# Fitting a nanobody to a DUF402 protein

The surface this nanobody covers has two neighbouring parts: a helical face mixing charged and nonpolar side chains, and a loop that runs into a strand. It belongs to a DUF402 domain-containing protein from a Chloroflexota bacterium. Every structure and outcome here is a computed prediction, and none is a measurement.

The target sequence, which may be one domain of the protein: MTPQRRFAAGEVVAWRNCPRDASGRHGPSFAIGMRVVRDEPGELVLYRGQGYPMRRRNSERGTVPGFRHQPVRRLLDGWAVVPEWSRSHVLLVMDPNGKHATSLFSNATTGAPEFWYVDLIGPVARRGACLDFLEDGLDVVIELDLRRWKFKDADELEWNVTNGVYNRAEADALYAEGEAAVAELIRSRARFEQWLAWTPDPSWEPPQMPAGWDAV

The starting nanobody: DVQLQESGGGSVQAGGSLTLSCTASGLDVDDSSMGWYRQAPGKERELIATIISNGSTNYKDSVQGRFIITRDNTGDNTKSTVTLQMNRLKPEDTAVYYCNTLDFSEAERTWGQGTRVTVSS

Predicted structure:
């Protein structure tokens, strides 16, 4: 097995959510161009600023009442530009072999840190310039001072359990991983606090997507 | 093994208050969470409140501001007690409330036997 190449700081990667469609096939459904800040054993750090490219793959989706994000039934050919929606810079910190990624959201105008966000994901797969993952349906929002946190979309996850999209054991494991991720952020506070003062290289402009970003 | 002792609960009229208590022994006090889930008849068990070993908390939106979770670890680190103060109770808060612990290193949840709370209109 050939060792995977580590990315240098400033390189552009495609961070891609790869859900399973109704037939059970995985494929990219959403792609964000991000800059690598650090790529070391056990620590991958990515940055997204305003104007960074985002693409959504054409798809047929379910119609499930109450969902903000409908499940993918079938991925189709082609991609659409996703309009800029964020006033935040995002610094994403993870163990790429772990079960979650922790982000620091900062105000794009002032640079002030605002809150921490946890995505519950499977291990990241590296394919050329693509970093592929599967995001599960539960997230955590954590106050900057770490005193309070909240599951995000927990009502959608519970609806999915009721309707057979997730079984109870899968949902319980997501809640447990979310709680453990909060505890890890708190326990490893010194490691994460280095990022509170971090700012992107001022020469970093919004990049173009890397070659191969749309490979399926 | 984690052992849980639950107390509190009972019946109260709407607008009233109740306190639940849960003491865990055998829990890794510094690497765990404790809290409550509840289950009304015919419904799924739902998370109500969680507190991490450092005091950081999470509440279900429908109880935030009414319910207060606190955690007290004994000085010898052999027991941890969590308390849920439930204020301004509503009939929809009627349920069996289950104390719950999660040991992060073992990734293992332990559940209490449940404490019945009845809120009448």

Numbering runs sequentially along each chain, without an antibody scheme. Replacements are always in the binder. Each mutant is built on and compared with the reference, the best design so far.

## D31I

In the binder's CDR1, D31 forms a salt bridge with target R187. True or false: the D31I mutant binds less tightly than the reference.

Prediction: True, it binds less tightly. The model no longer places the binder with confidence. Isoleucine cannot pair with arginine's positive charge, which probably accounts for the loss. The starting design remains the reference.

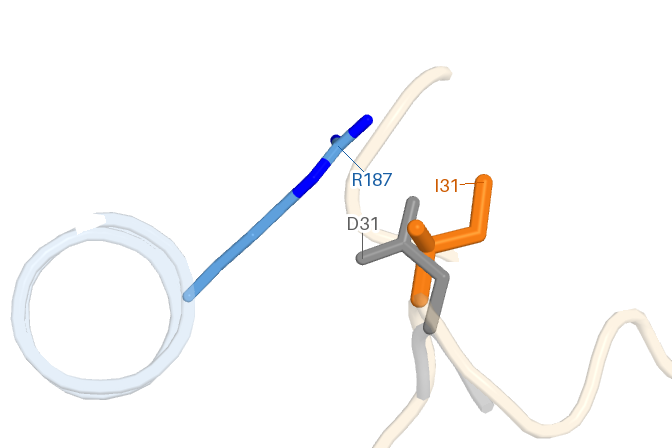
D31I near target R187, with the old side chain in gray, the new one in orange and the target in blue. The close-ups each come from a single predicted structure, whose polar contacts are dashed; some don't hold up in repeat predictions, and the text doesn't count them.

## R109P

R109, in CDR3, makes a salt bridge with E179 on the target helix. Does R109P make a better or a worse binder?

Prediction: A far worse one, with no reliable binding arrangement. Proline removes the charge and restricts the backbone, and either effect could be responsible. R109 stays.

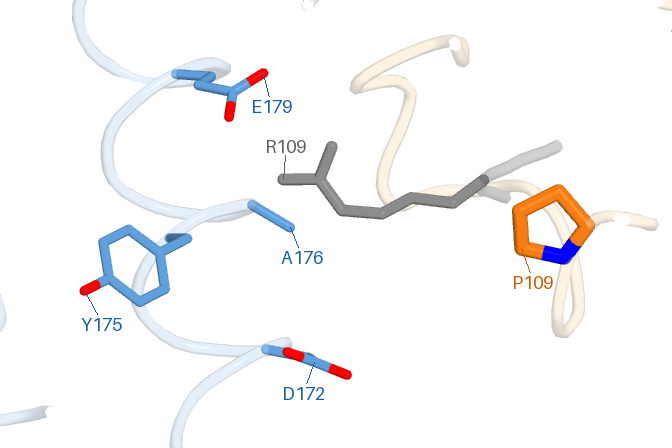
R109P overlaid on the reference's pose, with target D172, Y175, A176 and E179.

## G55D

G55, in CDR2, only grazes R147 in the target loop. Does G55D help or harm binding?

Prediction: It helps. The aspartate also makes little contact with R147, while binder I52 gains contact with target V182. A negative charge near arginine may be favorable, but the contacts at position 55 do not explain the gain. G55D joins the reference.

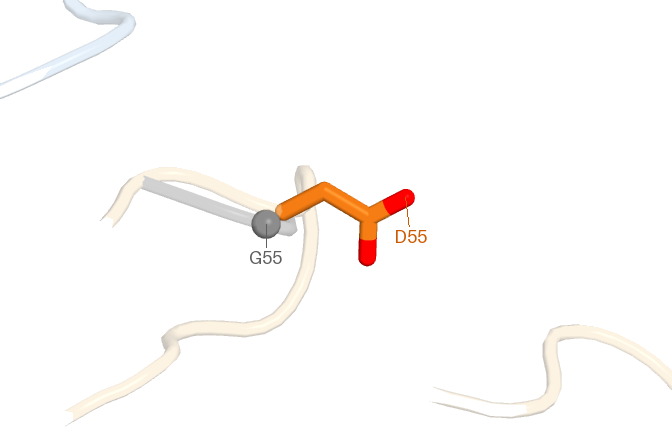
G55D, with no target residue close enough to be drawn.

## L102S

CDR3's L102 rests against A176 and E179 on the target helix. If we make L102S, do we lose affinity?

Prediction: Yes, affinity falls sharply, and the binder's placement becomes uncertain. Small, polar serine probably cannot cover the alanine and the carbon stem of the glutamate as leucine does. The replacement is dropped.

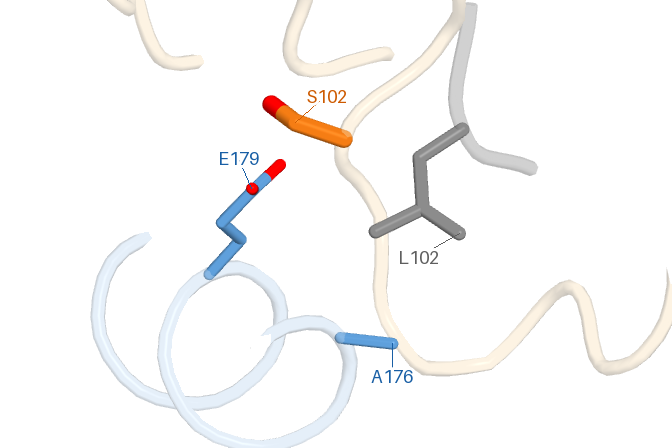
L102S overlaid on the reference's pose, beside target A176 and E179.

## L102M

Suppose the same leucine, lying against target A176 and E179, becomes methionine. Would L102M be a poorer binder?

Prediction: Yes, a poorer one, though the loss is smaller than with serine. M102 keeps the contact with A176 but loses E179. Elsewhere, binder I52 reaches target I186, and binder S56 loses its packing against target R147. Nonpolar character seems to supply part of what this position needs, and leucine's branched shape the rest. L102 stays.

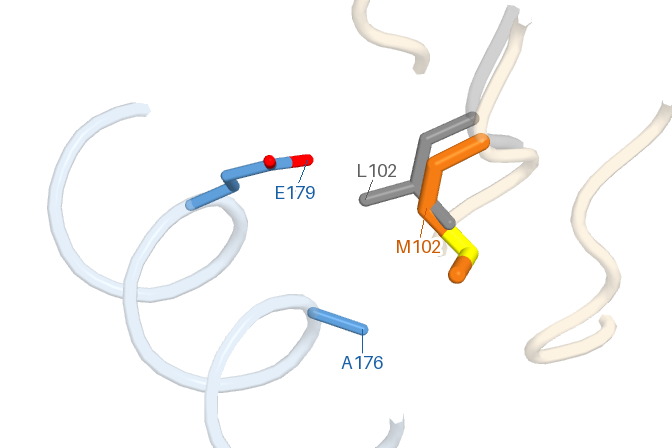
L102M beside target A176 and E179.

## S33D/L102D

S33, in CDR1, hydrogen-bonds to target E179, while L102 touches both E179 and A176. Would you call S33D/L102D a stronger or a weaker binder?

Prediction: Much weaker, and the model cannot settle on a complex. Both aspartates would put negative charge near the glutamate, so repulsion is plausible, but their separate effects are unknown. Neither is kept.

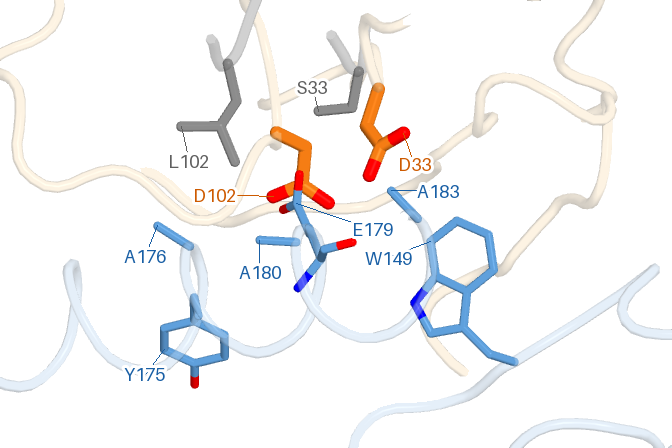
S33D/L102D overlaid on the reference's pose, with target residues including W149, A176 and E179.

## S56W

In CDR2, S56 hydrogen-bonds to the backbone of target L146 and lies against R147. True or false: the S56W mutant binds less tightly than the reference.

Prediction: True, by a wide margin. No dependable pose emerges. Serine can bring a hydroxyl right up to the target backbone, where a large indole ring probably has no room. The reference is unchanged.

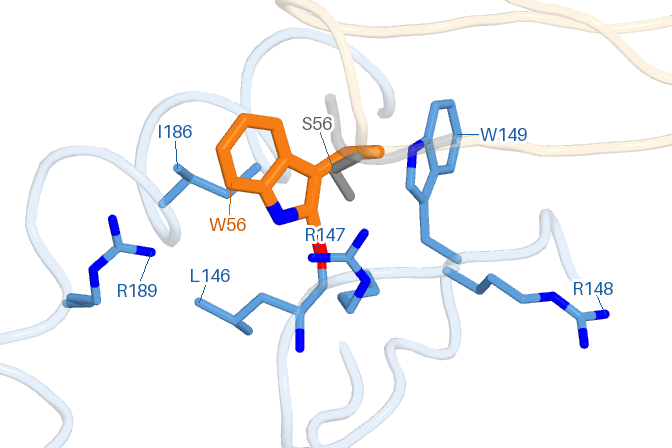
S56W among target L146, R147, R148, W149, I186 and R189.

## S33L

This mutant puts leucine in place of the CDR1 serine that hydrogen-bonds to target E179. Is S33L a better or a worse binder?

Prediction: A much worse one, which the model cannot position reliably. Leucine adds bulk and offers the carboxylate no hydrogen bond, and both may count against it. It is discarded.

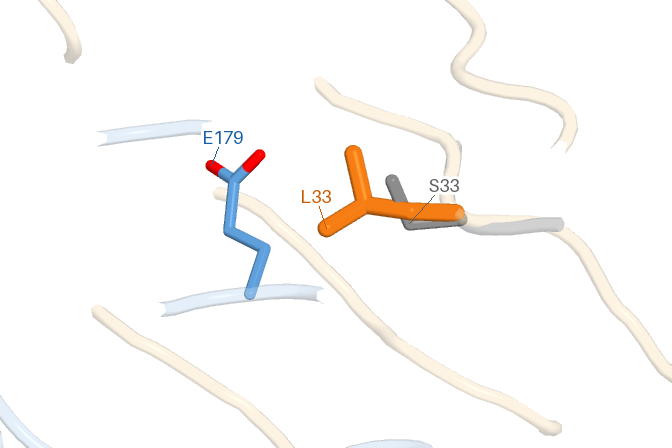
S33L next to target E179.

## S33N

Here S33, with its hydrogen bond to target E179, gives way to asparagine. Does S33N help or harm binding?

Prediction: It harms binding badly, leaving the complex poorly defined. Asparagine can donate hydrogen bonds, so polarity alone appears insufficient. Serine's small size and the exact reach of its hydroxyl probably matter too. S33 stays.

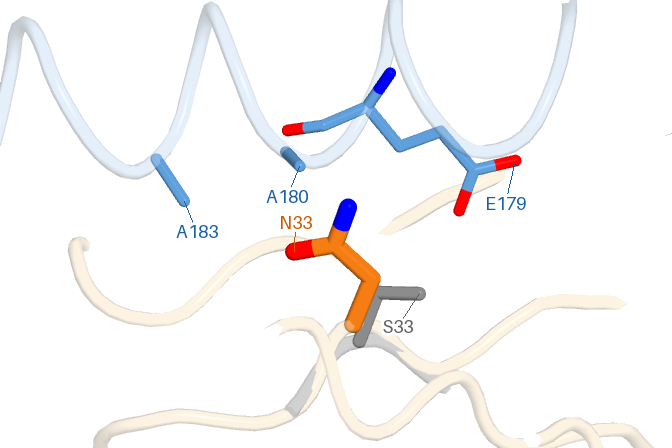
S33N overlaid on the reference's pose, near target E179, A180 and A183.

## T57F/R109N

The backbone of T57, in CDR2, hydrogen-bonds to the backbone of target R147 and W149. R109 supplies its salt bridge to E179. If we make T57F/R109N, do we lose affinity?

Prediction: Yes, a great deal, and no trustworthy pose remains. Losing the positive charge at 109 would fit the R109P result, but the phenylalanine could also contribute. Both replacements are dropped.

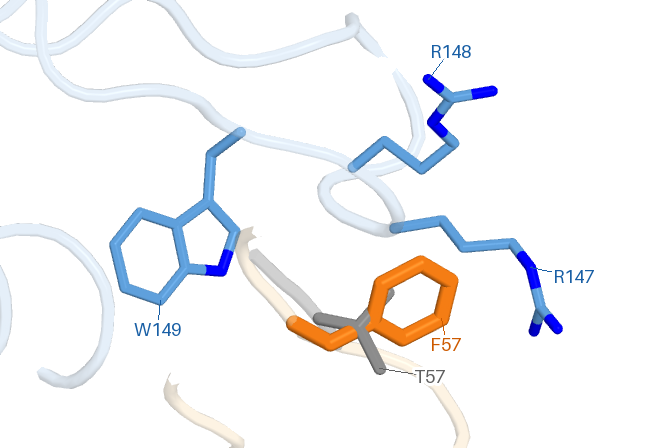
The T57F replacement beside target R147, R148 and W149.

## N54L

N54, in CDR2, leans on I186 in the target helix. Would N54L make the nanobody a poorer binder?

Prediction: No, a better one. Leucine itself holds no lasting contact with the target, but its neighbours change. Binder I52 picks up I186, D55 forms a salt bridge with target R147, and T57 adds a hydrogen bond to that arginine's backbone, while S56 loses its packing against it. The benefit may therefore be indirect, through the way CDR2 sits. N54L joins G55D in the reference.

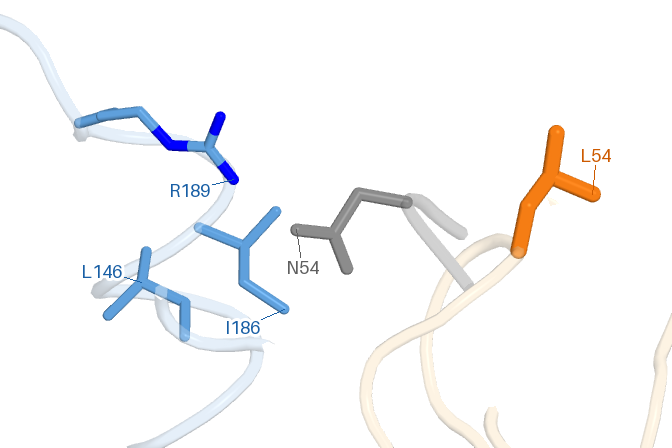
N54L near target L146, I186 and R189.

## S56W/Y59F

S56 now hydrogen-bonds to target W149 and to the backbone of L146. Further along CDR2, Y59 makes a backbone hydrogen bond to target K150. Is S56W/Y59F a stronger or a weaker binder?

Prediction: Far weaker, with no convincing placement. S56W alone caused a large loss earlier, so it is the likely cause, and we learn little about Y59F. Neither is carried forward.

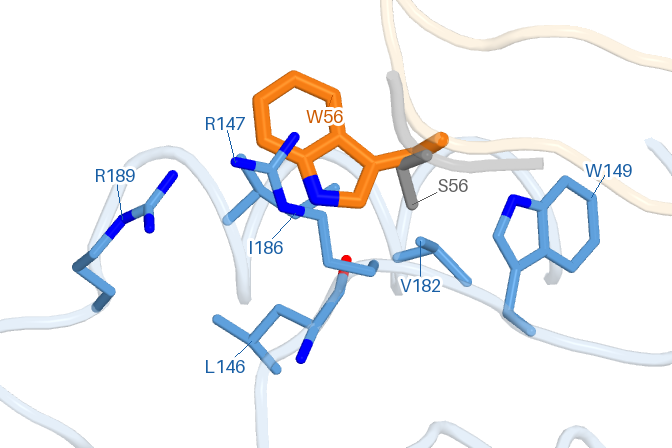
The S56W replacement with target L146, R147, W149, V182, I186 and R189.

## D103N/A107L

Neither D103 nor A107, both in CDR3, has a consistent contact with the target. True or false: D103N/A107L binds less tightly than the reference.

Prediction: False, it binds more tightly. L107 reaches A176 on the target helix, N103 makes no stable contact, and the binder's framework residue E44 gains a salt bridge with target R168. Leucine may extend the nonpolar coverage, and removing an aspartate may ease repulsion from this acidic helix. Because they arrive together, neither can take the credit. Both enter the reference.

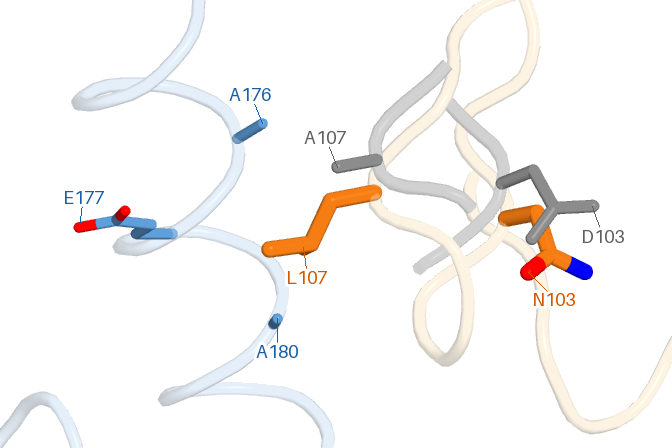
D103N/A107L near target A176, E177 and A180.

## S33V

We return to S33 and its hydrogen bond with target E179, this time with valine. Does S33V give a better or a worse binder?

Prediction: A worse one, though the loss is smaller than with leucine or asparagine. V33 touches E179 without hydrogen-bonding to it. Binder T50 takes up a hydrogen bond to that glutamate and F104 reaches target R187, but I52, L102 and F104 all lose contact with E179. A compact side chain seems easier to accommodate here, yet still a poor substitute for serine. S33 is retained.

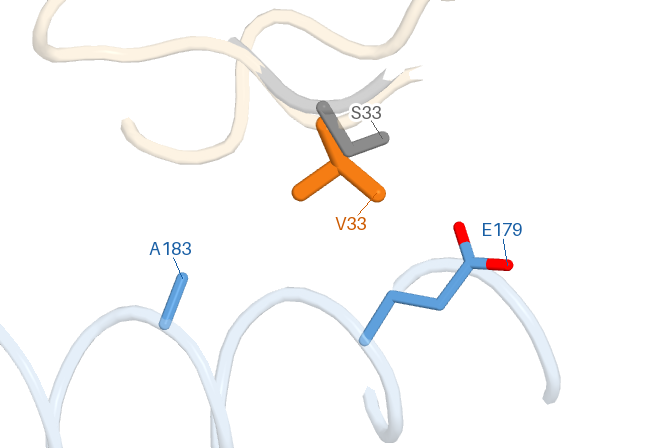
S33V beside target E179 and A183.

## S33Y/T57Q

S33 bonds to target E179. T57 pairs backbone to backbone with target R147 and W149, and makes further hydrogen bonds to R148 and the R147 backbone. Does S33Y/T57Q help or harm binding?

Prediction: It does severe harm, and the pose becomes unreliable. Tyrosine is the natural suspect, given the other results at position 33, but glutamine's share is unresolved. The reference stands.

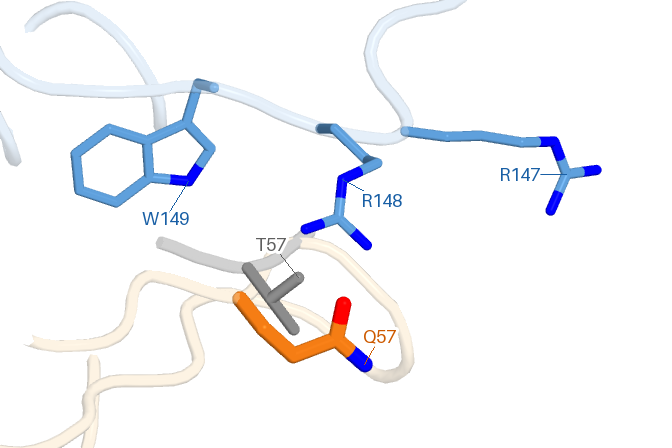
The T57Q replacement with target R147, R148 and W149.

## T57K

This mutant changes only T57, with its hydrogen bonds to target R147, R148 and W149. If we make T57K, do we lose affinity?

Prediction: No, affinity is about the same. K57 keeps the backbone pairing with R147 and W149 and gives up the additional hydrogen bonds. This suggests that the main chain does most of the work here. With no clear gain, T57 stays.

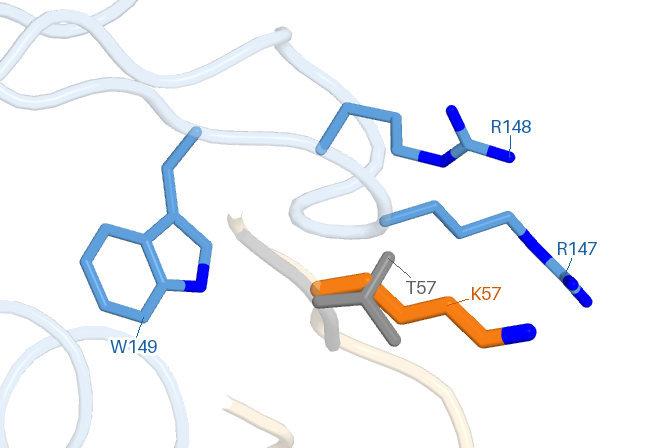
T57K alongside target R147, R148 and W149.

## I52L

CDR2's I52 nestles between target W149 and the helix residues E179, V182, A183 and I186. Would I52L be a poorer binder?

Prediction: No, about as good as before. L52 keeps W149, V182 and I186 but loses E179 and A183. Meanwhile, binder L54 gains contact with target I186 and R189 and a backbone hydrogen bond to R147, which may compensate. The reference keeps I52.

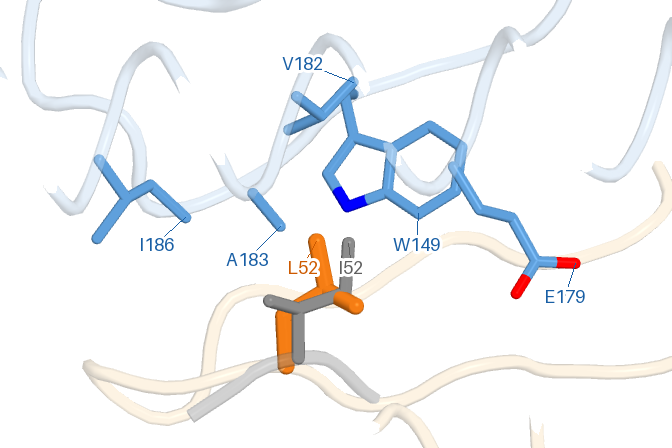
I52L among target W149, E179, V182, A183 and I186.

## The resulting design

The best design carries N54L/G55D/D103N/A107L. It is predicted to bind far better than the start, with a confidently modelled interface.

Its sequence: DVQLQESGGGSVQAGGSLTLSCTASGLDVDDSSMGWYRQAPGKERELIATIISLDSTNYKDSVQGRFIITRDNTGDNTKSTVTLQMNRLKPEDTAVYYCNTLNFSELERTWGQGTRVTVSS

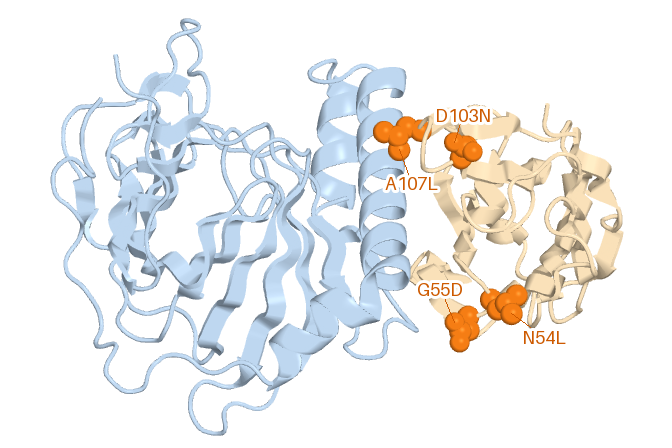
The final complex, with the target in pale blue, the binder in pale orange and the changed side chains as orange spheres.

## What this target wants

On the helix, the predictions favor a binder built around target E179, with a small hydroxyl from S33 and a positive charge from R109. Nonpolar side chains cover the surrounding surface: L102 and L107 at target A176, and F104 at A180 and A183. At binder position 52, either isoleucine or leucine can span the space between the helix and W149.

Along the loop and strand, they favor a small serine at binder position 56 and backbone pairing at 57, where threonine and lysine fare alike. Binder L47 covers target F151, while D61 and E44 pair with target K150 and R168. L54 and D55 are favored too, although neither holds a steady contact in the final model.

The predictions argue against anything larger than serine at 33, tryptophan at 56, serine or methionine at 102, proline at 109 and isoleucine at 31. Extra negative charge beside target E179 also looks unwise, though that evidence comes from a double mutant.